Side-chain swaps in a minibinder against a phage tail protein

The target is a phage tail protein: MSKLQLKIKDHDNNFIVLNNIRNLRFTLRNNREEVKDISSFGWRKVLDCAGSRHITIKINGILDSVLADELLRNSAMLNSNNDYEISFNAKEKIRLRCSVELYERYYDPVTFDSFTVVLASAEVVNAFH

The starting minibinder is: SNLSPEDRTAAQFQGLYDRLAAKAKAEGQEEIVEETEDEVKTTFRVDGNEAVVRINKKTGEVTMEITFLDENN

Structure prediction before any mutation:
């Protein structure tokens, strides 16, 4: 059984599971001038020193018609932000707000349809009325 | 805490990386270090997951990537 789950917040503020995820890549980029020790401890200090960070999440999975897929597609179409939760196991969860940088669908008449999405971390934008 | 949401998330992800690295080491999975004129790249694998750290020697940019696979789903 897979421990990997990605959830997206729905209109009722509930996190619902994105089903059929094959893999997930989490990428952290830091703009830092100094080269550090490449051991796990050494590059950890680079994260503490970086002036700006950019986080992206690339997800590949099997395309279906569940609500979570529709919420993701709508966020991409509207260029809007949403809240996501990544669970790596029962104890390790990361929540972040993201926009959709890329959403691609792949159609295969022989096997199954698939998707690729790239999420990028985003700041909360206040709505004024 | 005074950390931004992105810094807090980065710290959580770094912690996950450290735990995976410790498990890889305990299981005898060796890190592969590749160095060129422009880049140092460190790779390890454990439990079907792959972790890669790249350091750009010219710009100082550091990239940490962890790829998680959903086995048997």
């Amino acid at each position: 059984m897979s421990k990997l789950q990605l959830k997206i917040k729905d209109h009722d503020n509930n996190f619902i599971v994105l089903n059929n995820i094959r893999n997930l890549r989490f990428t952290l980029r830091n703009n830092r001038e100094e080269v550090k020790d490449i051991s796990s401890f050494g590059w950890r200090k680079v994260l503490d020193c970086a002036g700006s960070r950019h986080i992206t999440i690339k997800i590949n999975g099997i395309l279906d018609s569940v609500l979570a897929d529709e919420l993701l597609r709508n966020s991409a179409m509207l260029n809007s932000n949403n809240d996501y939760e990544i669970s790596f196991n029962a104890k390790e969860k990361i929540r972040l707000r993201c926009s959709v940088e890329l959403y691609e669908r792949y159609y295969d008449p022989v096997t199954f349809d698939s998707f690729t999405v790239v999420l990028a971390s985003a700041e909360v934008v206040n709505a004024f009325h | 805490s005074n950390l931004s949401p992105e810094d807090r998330t980065a710290a959580q992800f770094q912690g996950l990386y450290d735990r995976l690295a410790a498990k890889a080491k305990a299981e005898g999975q060796e890190e592969i270090v590749e160095e060129t004129e422009d880049e140092v790249k460190t790779t390890f694998r454990v439990d079907g997951n792959e972790a890669v750290v790249r350091i750009n020697k010219k710009t100082g940019e550091v990239t940490m990537e962890i790829t998680f696979l959903d086995e048997n789903n």

All structures and binding effects here are computed estimates, which only experiments could confirm.

Round 1. In simulations of the complex, the variant with F13R and V62Y binds far less favorably than the starting design, our first template. In the template, Phe13 on the binder's first helix rests against target Phe26, while Val62 on its fourth strand touches target Val46 and forms a backbone hydrogen bond with target Asn30. The variant cannot be placed reliably on the target, so its contacts are unknown. A charge facing Phe26 or a bulky ring on the strand could each be costly, but this round cannot separate them. Neither swap is kept.

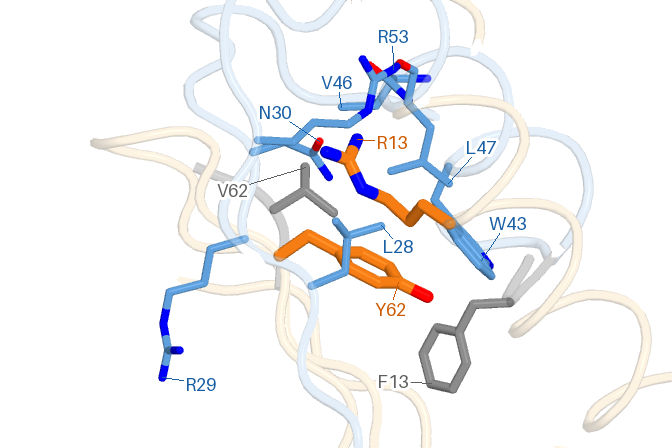
F13R and V62Y overlaid on the template's pose near target Leu28, Asn30 and Val46, with old side chains gray, new ones orange and target residues blue. Here and below, any dashes link polar atoms that lie close in one sampled model; the discussion ignores those that don't recur across predictions.

Round 2. The model suggests that R54Q leaves affinity for the target about where it was. Position 54 lies on the binder's third strand, and neither arginine nor glutamine makes lasting contact with the target from there. That probably explains why removing the positive charge matters so little. The template keeps Arg54.

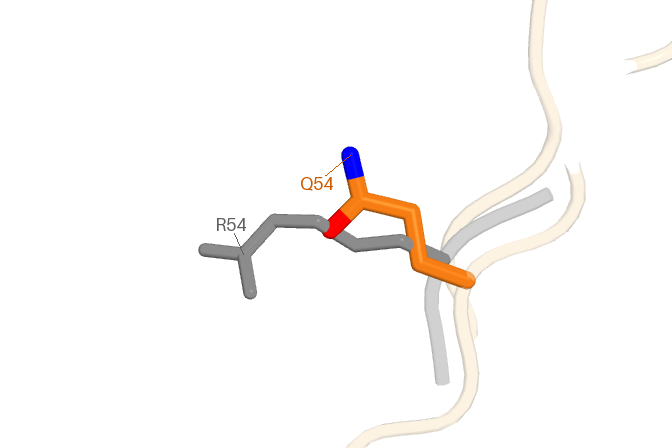
R54Q on the binder, with no target residue near enough to be drawn.

Round 3. The predicted outcome of D7L is a loss of binding strength. Asp7, on the binder's first helix, lies against target Arg53 and forms a salt bridge with it, whereas leucine only grazes that residue. The two side chains have a similar branched shape, but leucine has no charge to pair with arginine, so the missing salt bridge is the likely cost. Asp7 stays.

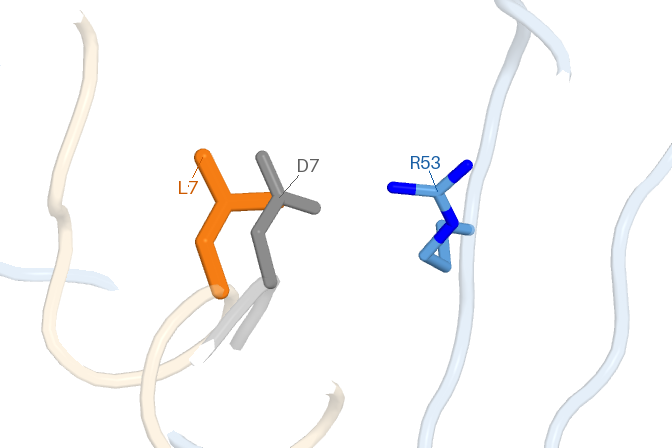
D7L beside target Arg53.

Round 4. With Q14W and L69Y together, computed affinity for the target is roughly maintained. On the binder's helix, Gln14 touches target Leu47, while Trp14 meets target Leu28 and Trp43 instead. On the fourth strand, Tyr69 rests against target Asn23 just as leucine does. Binder Glu65 and Asn73 gain hydrogen bonds to target Thr27 and the Arg22 backbone, respectively, and binder Val62 parts from target Val46. New contacts need not add up to an advantage, and both swaps are set aside.

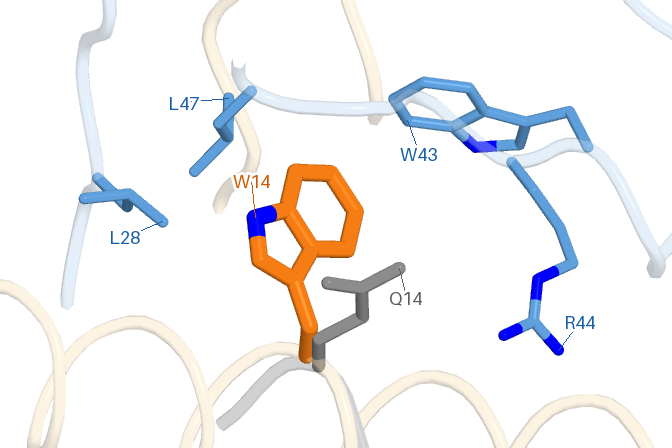
Q14W among target Leu28, Trp43, Arg44 and Leu47.

Round 5. Carrying V53K, the binder is expected to attach to the target more firmly. Val53 on its third strand leans on target Trp43, whereas Lys53 has no stable partner, and the binder shifts position. Its Tyr17, Asp18 and Ile55 let go of target Trp43, Arg44 and Ile38, respectively. In exchange, binder Ala10 meets target Arg53, binder Phe13 reaches target Leu28, and binder Glu65 hydrogen-bonds to target Thr27. The benefit therefore seems to come indirectly, through the new seating. This variant becomes the template.

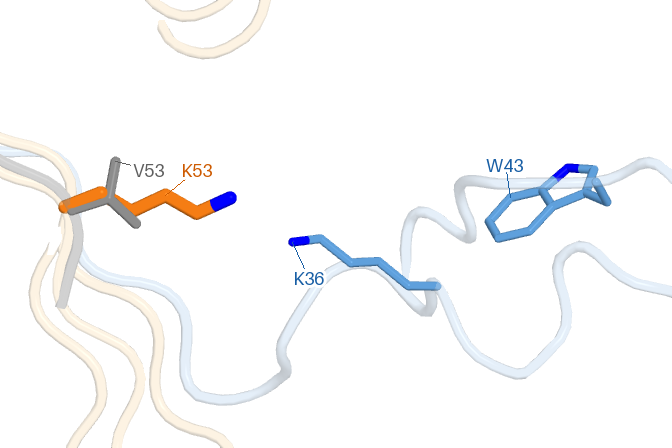
V53K with target Lys36 and Trp43.

Round 6. When E6D and D47Y are introduced into the template, predicted binding declines. Glu6 on the binder's helix nestles against target Ser121 and hydrogen-bonds to it. The shorter Asp6 keeps that bond but sits against target Glu123, bringing like charges together. In a binder loop, Tyr47 touches target Met1, where Asp47 has no regular contact, and binder Met64 loses its packing against target Leu28. Charge repulsion is a plausible cause, although neither swap is tested alone. Both are dropped.

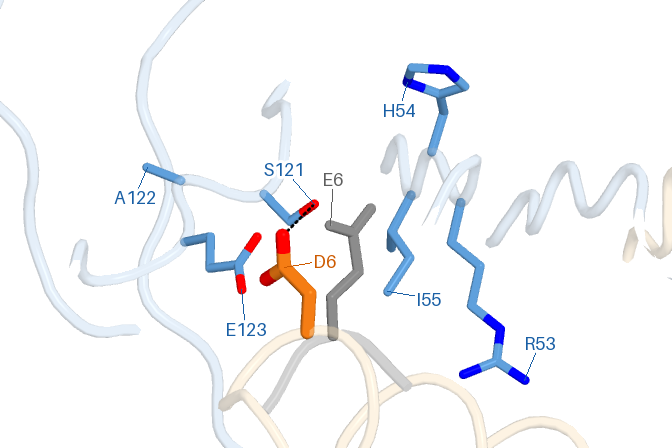
E6D near target Arg53, Ser121 and Glu123.

Round 7. In simulations, the F13T variant binds much less favorably than the template. Binder Thr13 still touches target Phe26 and Leu28, as phenylalanine does, but the hydrogen bond from binder Glu65 to target Thr27 disappears. Having the same neighbors does not mean covering them equally well: a small, partly polar side chain probably buries much less of this hydrophobic patch than an aromatic ring. Phe13 is retained.

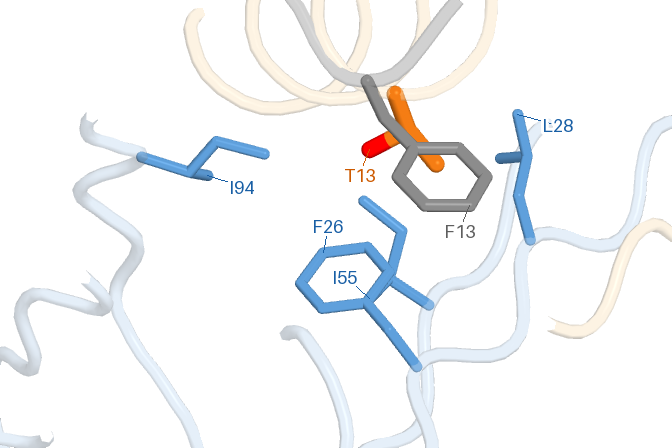
F13T facing target Phe26, Leu28, Ile55 and Ile94.

Round 8. The model suggests that V62I leaves affinity essentially unchanged. Either residue on the binder's fourth strand makes the backbone hydrogen bond to target Asn30, although with isoleucine the side chain of binder Met64 no longer rests on target Leu28. Valine and isoleucine both branch at the beta carbon and suit strands, which may be why they serve equally here. The template keeps Val62.

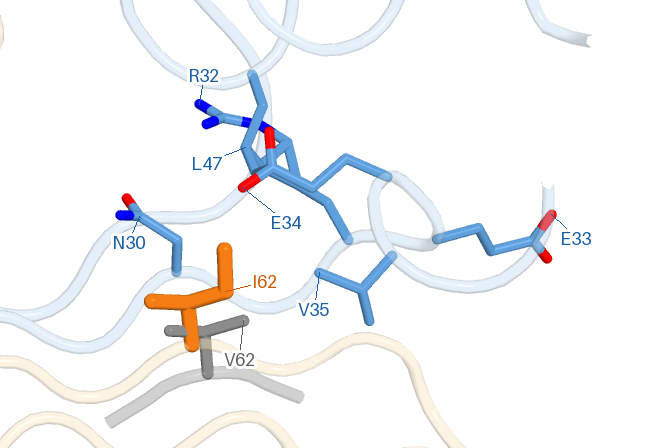
V62I alongside target Asn30, Arg32, Val35 and Leu47.

Round 9. The computed outcome of T63W is a large loss of binding to the target. Thr63, on the binder's fourth strand, only brushes target Thr27, Leu28 and Arg29, while tryptophan lies firmly against Thr27 and Arg29. These contacts do not explain the loss. One possibility is that so large a ring is hard to accommodate where binder and target strands pair. The swap is discarded.

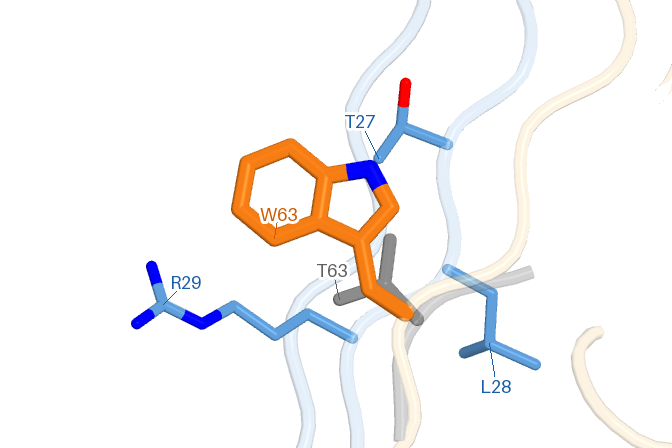
T63W next to target Thr27, Leu28 and Arg29.

Round 10. The F68L variant's predicted affinity decreases sharply. Phe68, near the end of the binder's fourth strand, sits among target Leu4, Leu24 and Phe88 and makes a backbone hydrogen bond with Leu24. Leu68 instead touches target Leu4 and Arg22, and its backbone bond moves to Arg22 as the binder shifts. Binder Glu61 and Leu69 lose their packing, and Glu65 its bond to target Thr27. Leucine is hydrophobic too, so the ring's size and shape appear to matter. Phe68 stays.

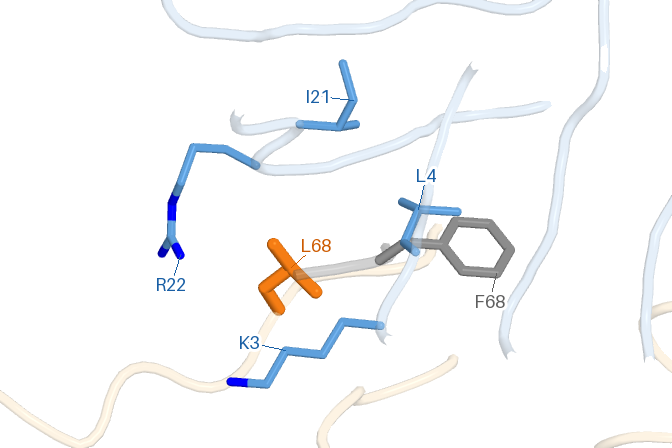
F68L with the template overlaid on the variant's pose, near target Lys3, Leu4, Ile21 and Arg22.

Round 11. Carrying F13V, the binder is predicted to attach far less firmly. Val13 on its helix reaches target Phe26 but not Leu28, whereas phenylalanine spans both. The binder moves, its Glu65 loses the hydrogen bond to target Thr27, and its Phe68 no longer packs against target Leu24. Valine's side chain is entirely nonpolar, so hydrophobicity without sufficient reach seems inadequate at this position. The template is unchanged.

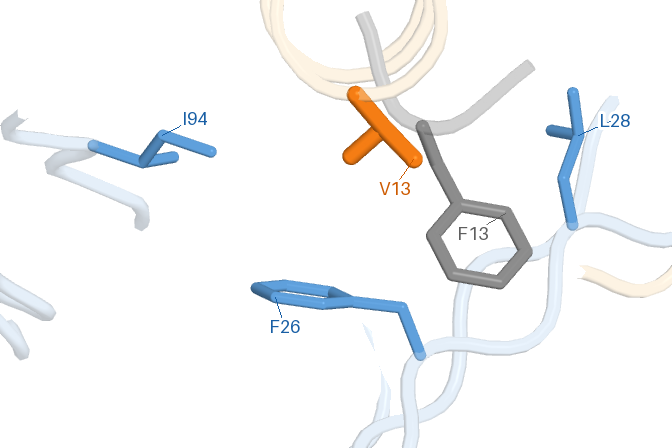
F13V opposite target Phe26, Leu28 and Ile94.

Round 12. When M64T is introduced into the template, modelled binding improves. Met64 on the binder's fourth strand both rests on target Leu28 and pairs with its backbone. Thr64 keeps only the backbone hydrogen bond, and binder Glu65 loses its packing against target Thr27. The contacts alone do not account for the gain. Threonine favors strand conformations, so it may help hold the backbone in shape for pairing. M64T joins V53K in the template.

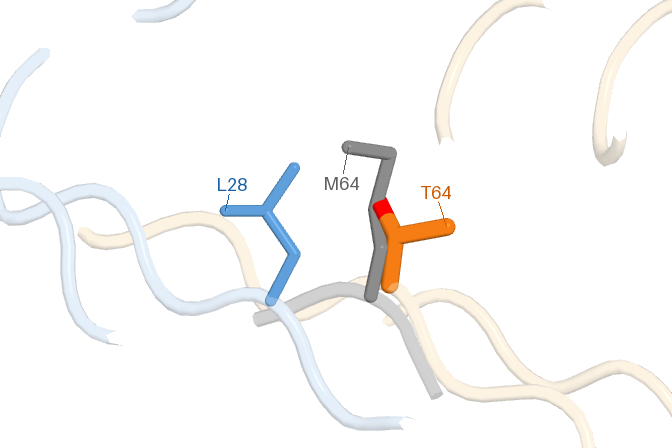
M64T beside target Leu28.

Round 13. In simulations of the complex, the F13Q variant binds far less favorably than the new template. Binder Gln13 touches target Phe26 and hydrogen-bonds to its backbone, but lacks phenylalanine's contact with target Leu28. Binder Thr9 also comes to rest against Phe26. An added hydrogen bond apparently cannot repay the loss of a broad nonpolar ring on this hydrophobic surface. Phe13 remains.

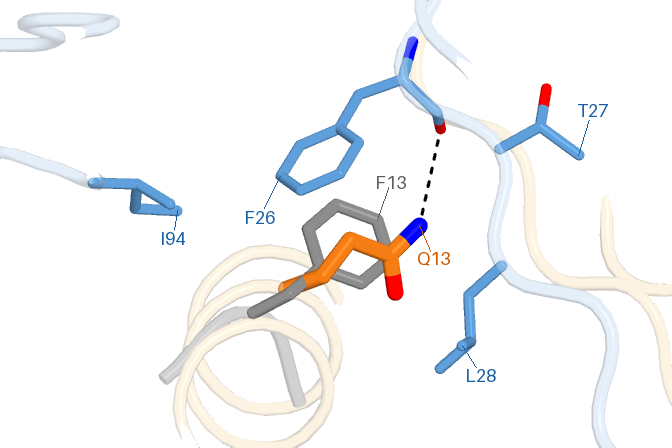
F13Q near target Phe26, Thr27, Leu28 and Ile94.

Round 14. The model suggests that F68V leaves affinity much lower than before. Binder Val68 still meets target Leu4 and Phe88 and keeps the backbone bond to Leu24, but lacks the ring's packing against Leu24. The binder shifts, its Pro5 leaves target Val124, and its Glu65 trades a hydrogen bond with target Thr27 for simple contact. As with leucine, a smaller aliphatic side chain probably underfills this site. The swap is not kept.

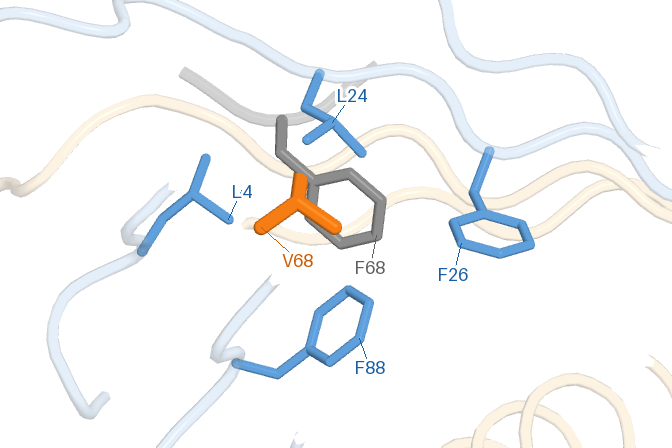
F68V among target Leu4, Leu24, Phe26 and Phe88.

Round 15. The predicted outcome of E6I with L16I is a gain in binding. Both lie on the binder's first helix. Ile6 gives up glutamate's hydrogen bond to target Ser121 and lies against target Arg53, while Ile16 keeps leucine's contact with target Phe88 and adds Glu92. Binder Arg19 and Glu65 gain packing against target Glu92 and Thr27, respectively, and binder Pro5 leaves target Val124. The carbon stems of charged residues offer nonpolar surface that may suit isoleucine, but neither swap can be credited alone. Both enter the template.

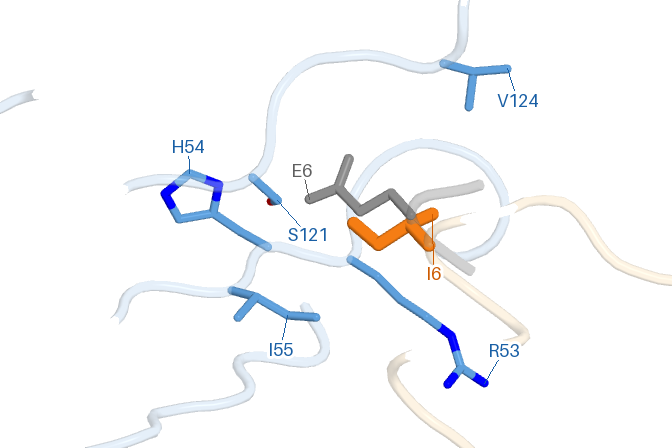
E6I with target Arg53, Ile55, Ser121 and Val124.

Round 16. The A10Y variant's computed affinity for the target decreases. Ala10 on the binder's helix fits against target Leu28 and Arg53, and tyrosine extends to Asn30 as well. Binder Phe13 picks up target Ile55, Phe88 and Ile94, while binder Ile16 and Glu65 lose their packing against target Glu92 and Thr27, respectively. The added bulk may disturb how the helix sits, though the contacts give no clear cause. Ala10 stays.

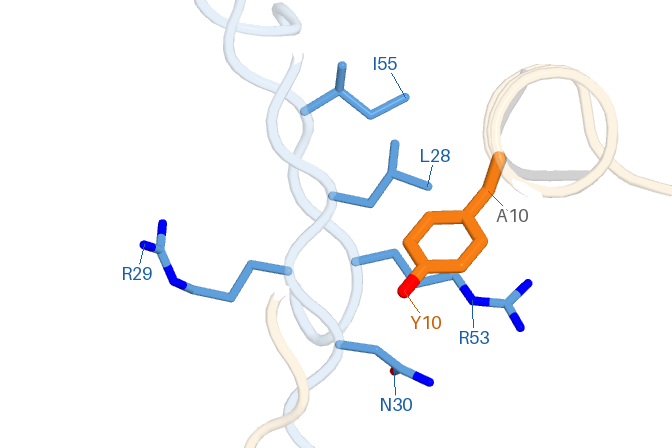
A10Y near target Leu28, Asn30 and Arg53.

Round 17. Carrying I66R, the binder is expected to hold the target much less firmly. Both residues on the binder's fourth strand form the backbone hydrogen bond with target Phe26. With arginine, however, binder Arg19 loses its packing against target Glu92, and binder Glu65 its bond to target Thr27. These changes seem small for so large an effect. A long, charged side chain may sit poorly near Phe26 or support the strand less well than isoleucine. Ile66 is kept.

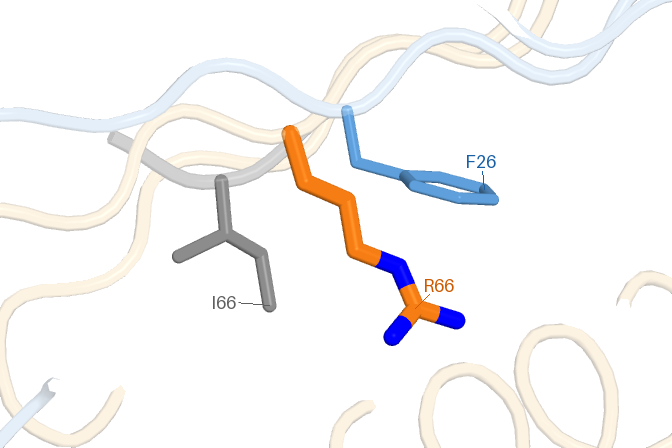
I66R beside target Phe26.

The best design of the series is the template from round 15, which carries E6I, L16I, V53K and M64T and is predicted to bind far better than the start. Its sequence is: SNLSPIDRTAAQFQGIYDRLAAKAKAEGQEEIVEETEDEVKTTFRVDGNEAVKRINKKTGEVTTEITFLDENN

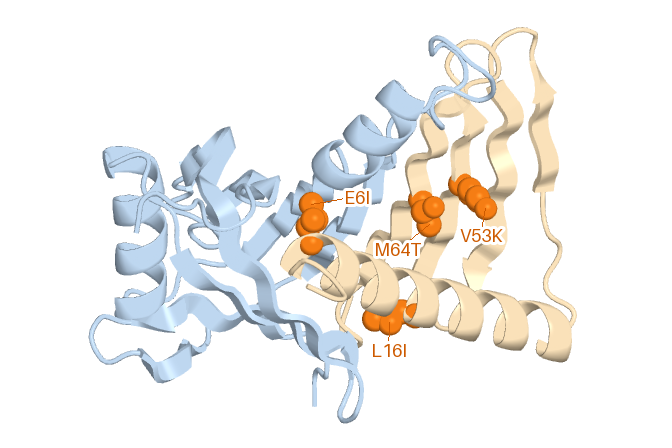
The whole final complex, with the target pale blue, the binder pale orange and the side chains that differ from the start as orange spheres.

The predictions favor a binder that pairs a strand with the target's backbone and lays a helix over the adjoining hydrophobic surface. Binder residues 62, 64, 66, 68 and 70 bond to target Asn30, Leu28, Phe26, Leu24 and Arg22, in that order. Beta-branched side chains suit much of this strand: valine or isoleucine at 62, threonine at 63 and 64, and isoleucine at 66.

Two binder phenylalanines appear to anchor the interface, Phe13 against target Phe26 and Leu28, and Phe68 against target Leu4 and Phe88. Along the helix, the models prefer aspartate at 7 to pair with target Arg53, a small residue at 10, and isoleucines at 6 and 16, tested only together. At binder position 53 they prefer lysine to valine, apparently for its effect on seating.

For predicted affinity, avoid smaller or polar replacements for Phe13, smaller aliphatic ones for Phe68, bulky rings at binder positions 10 and 63, arginine at 66, and loss of the negative charge at 7.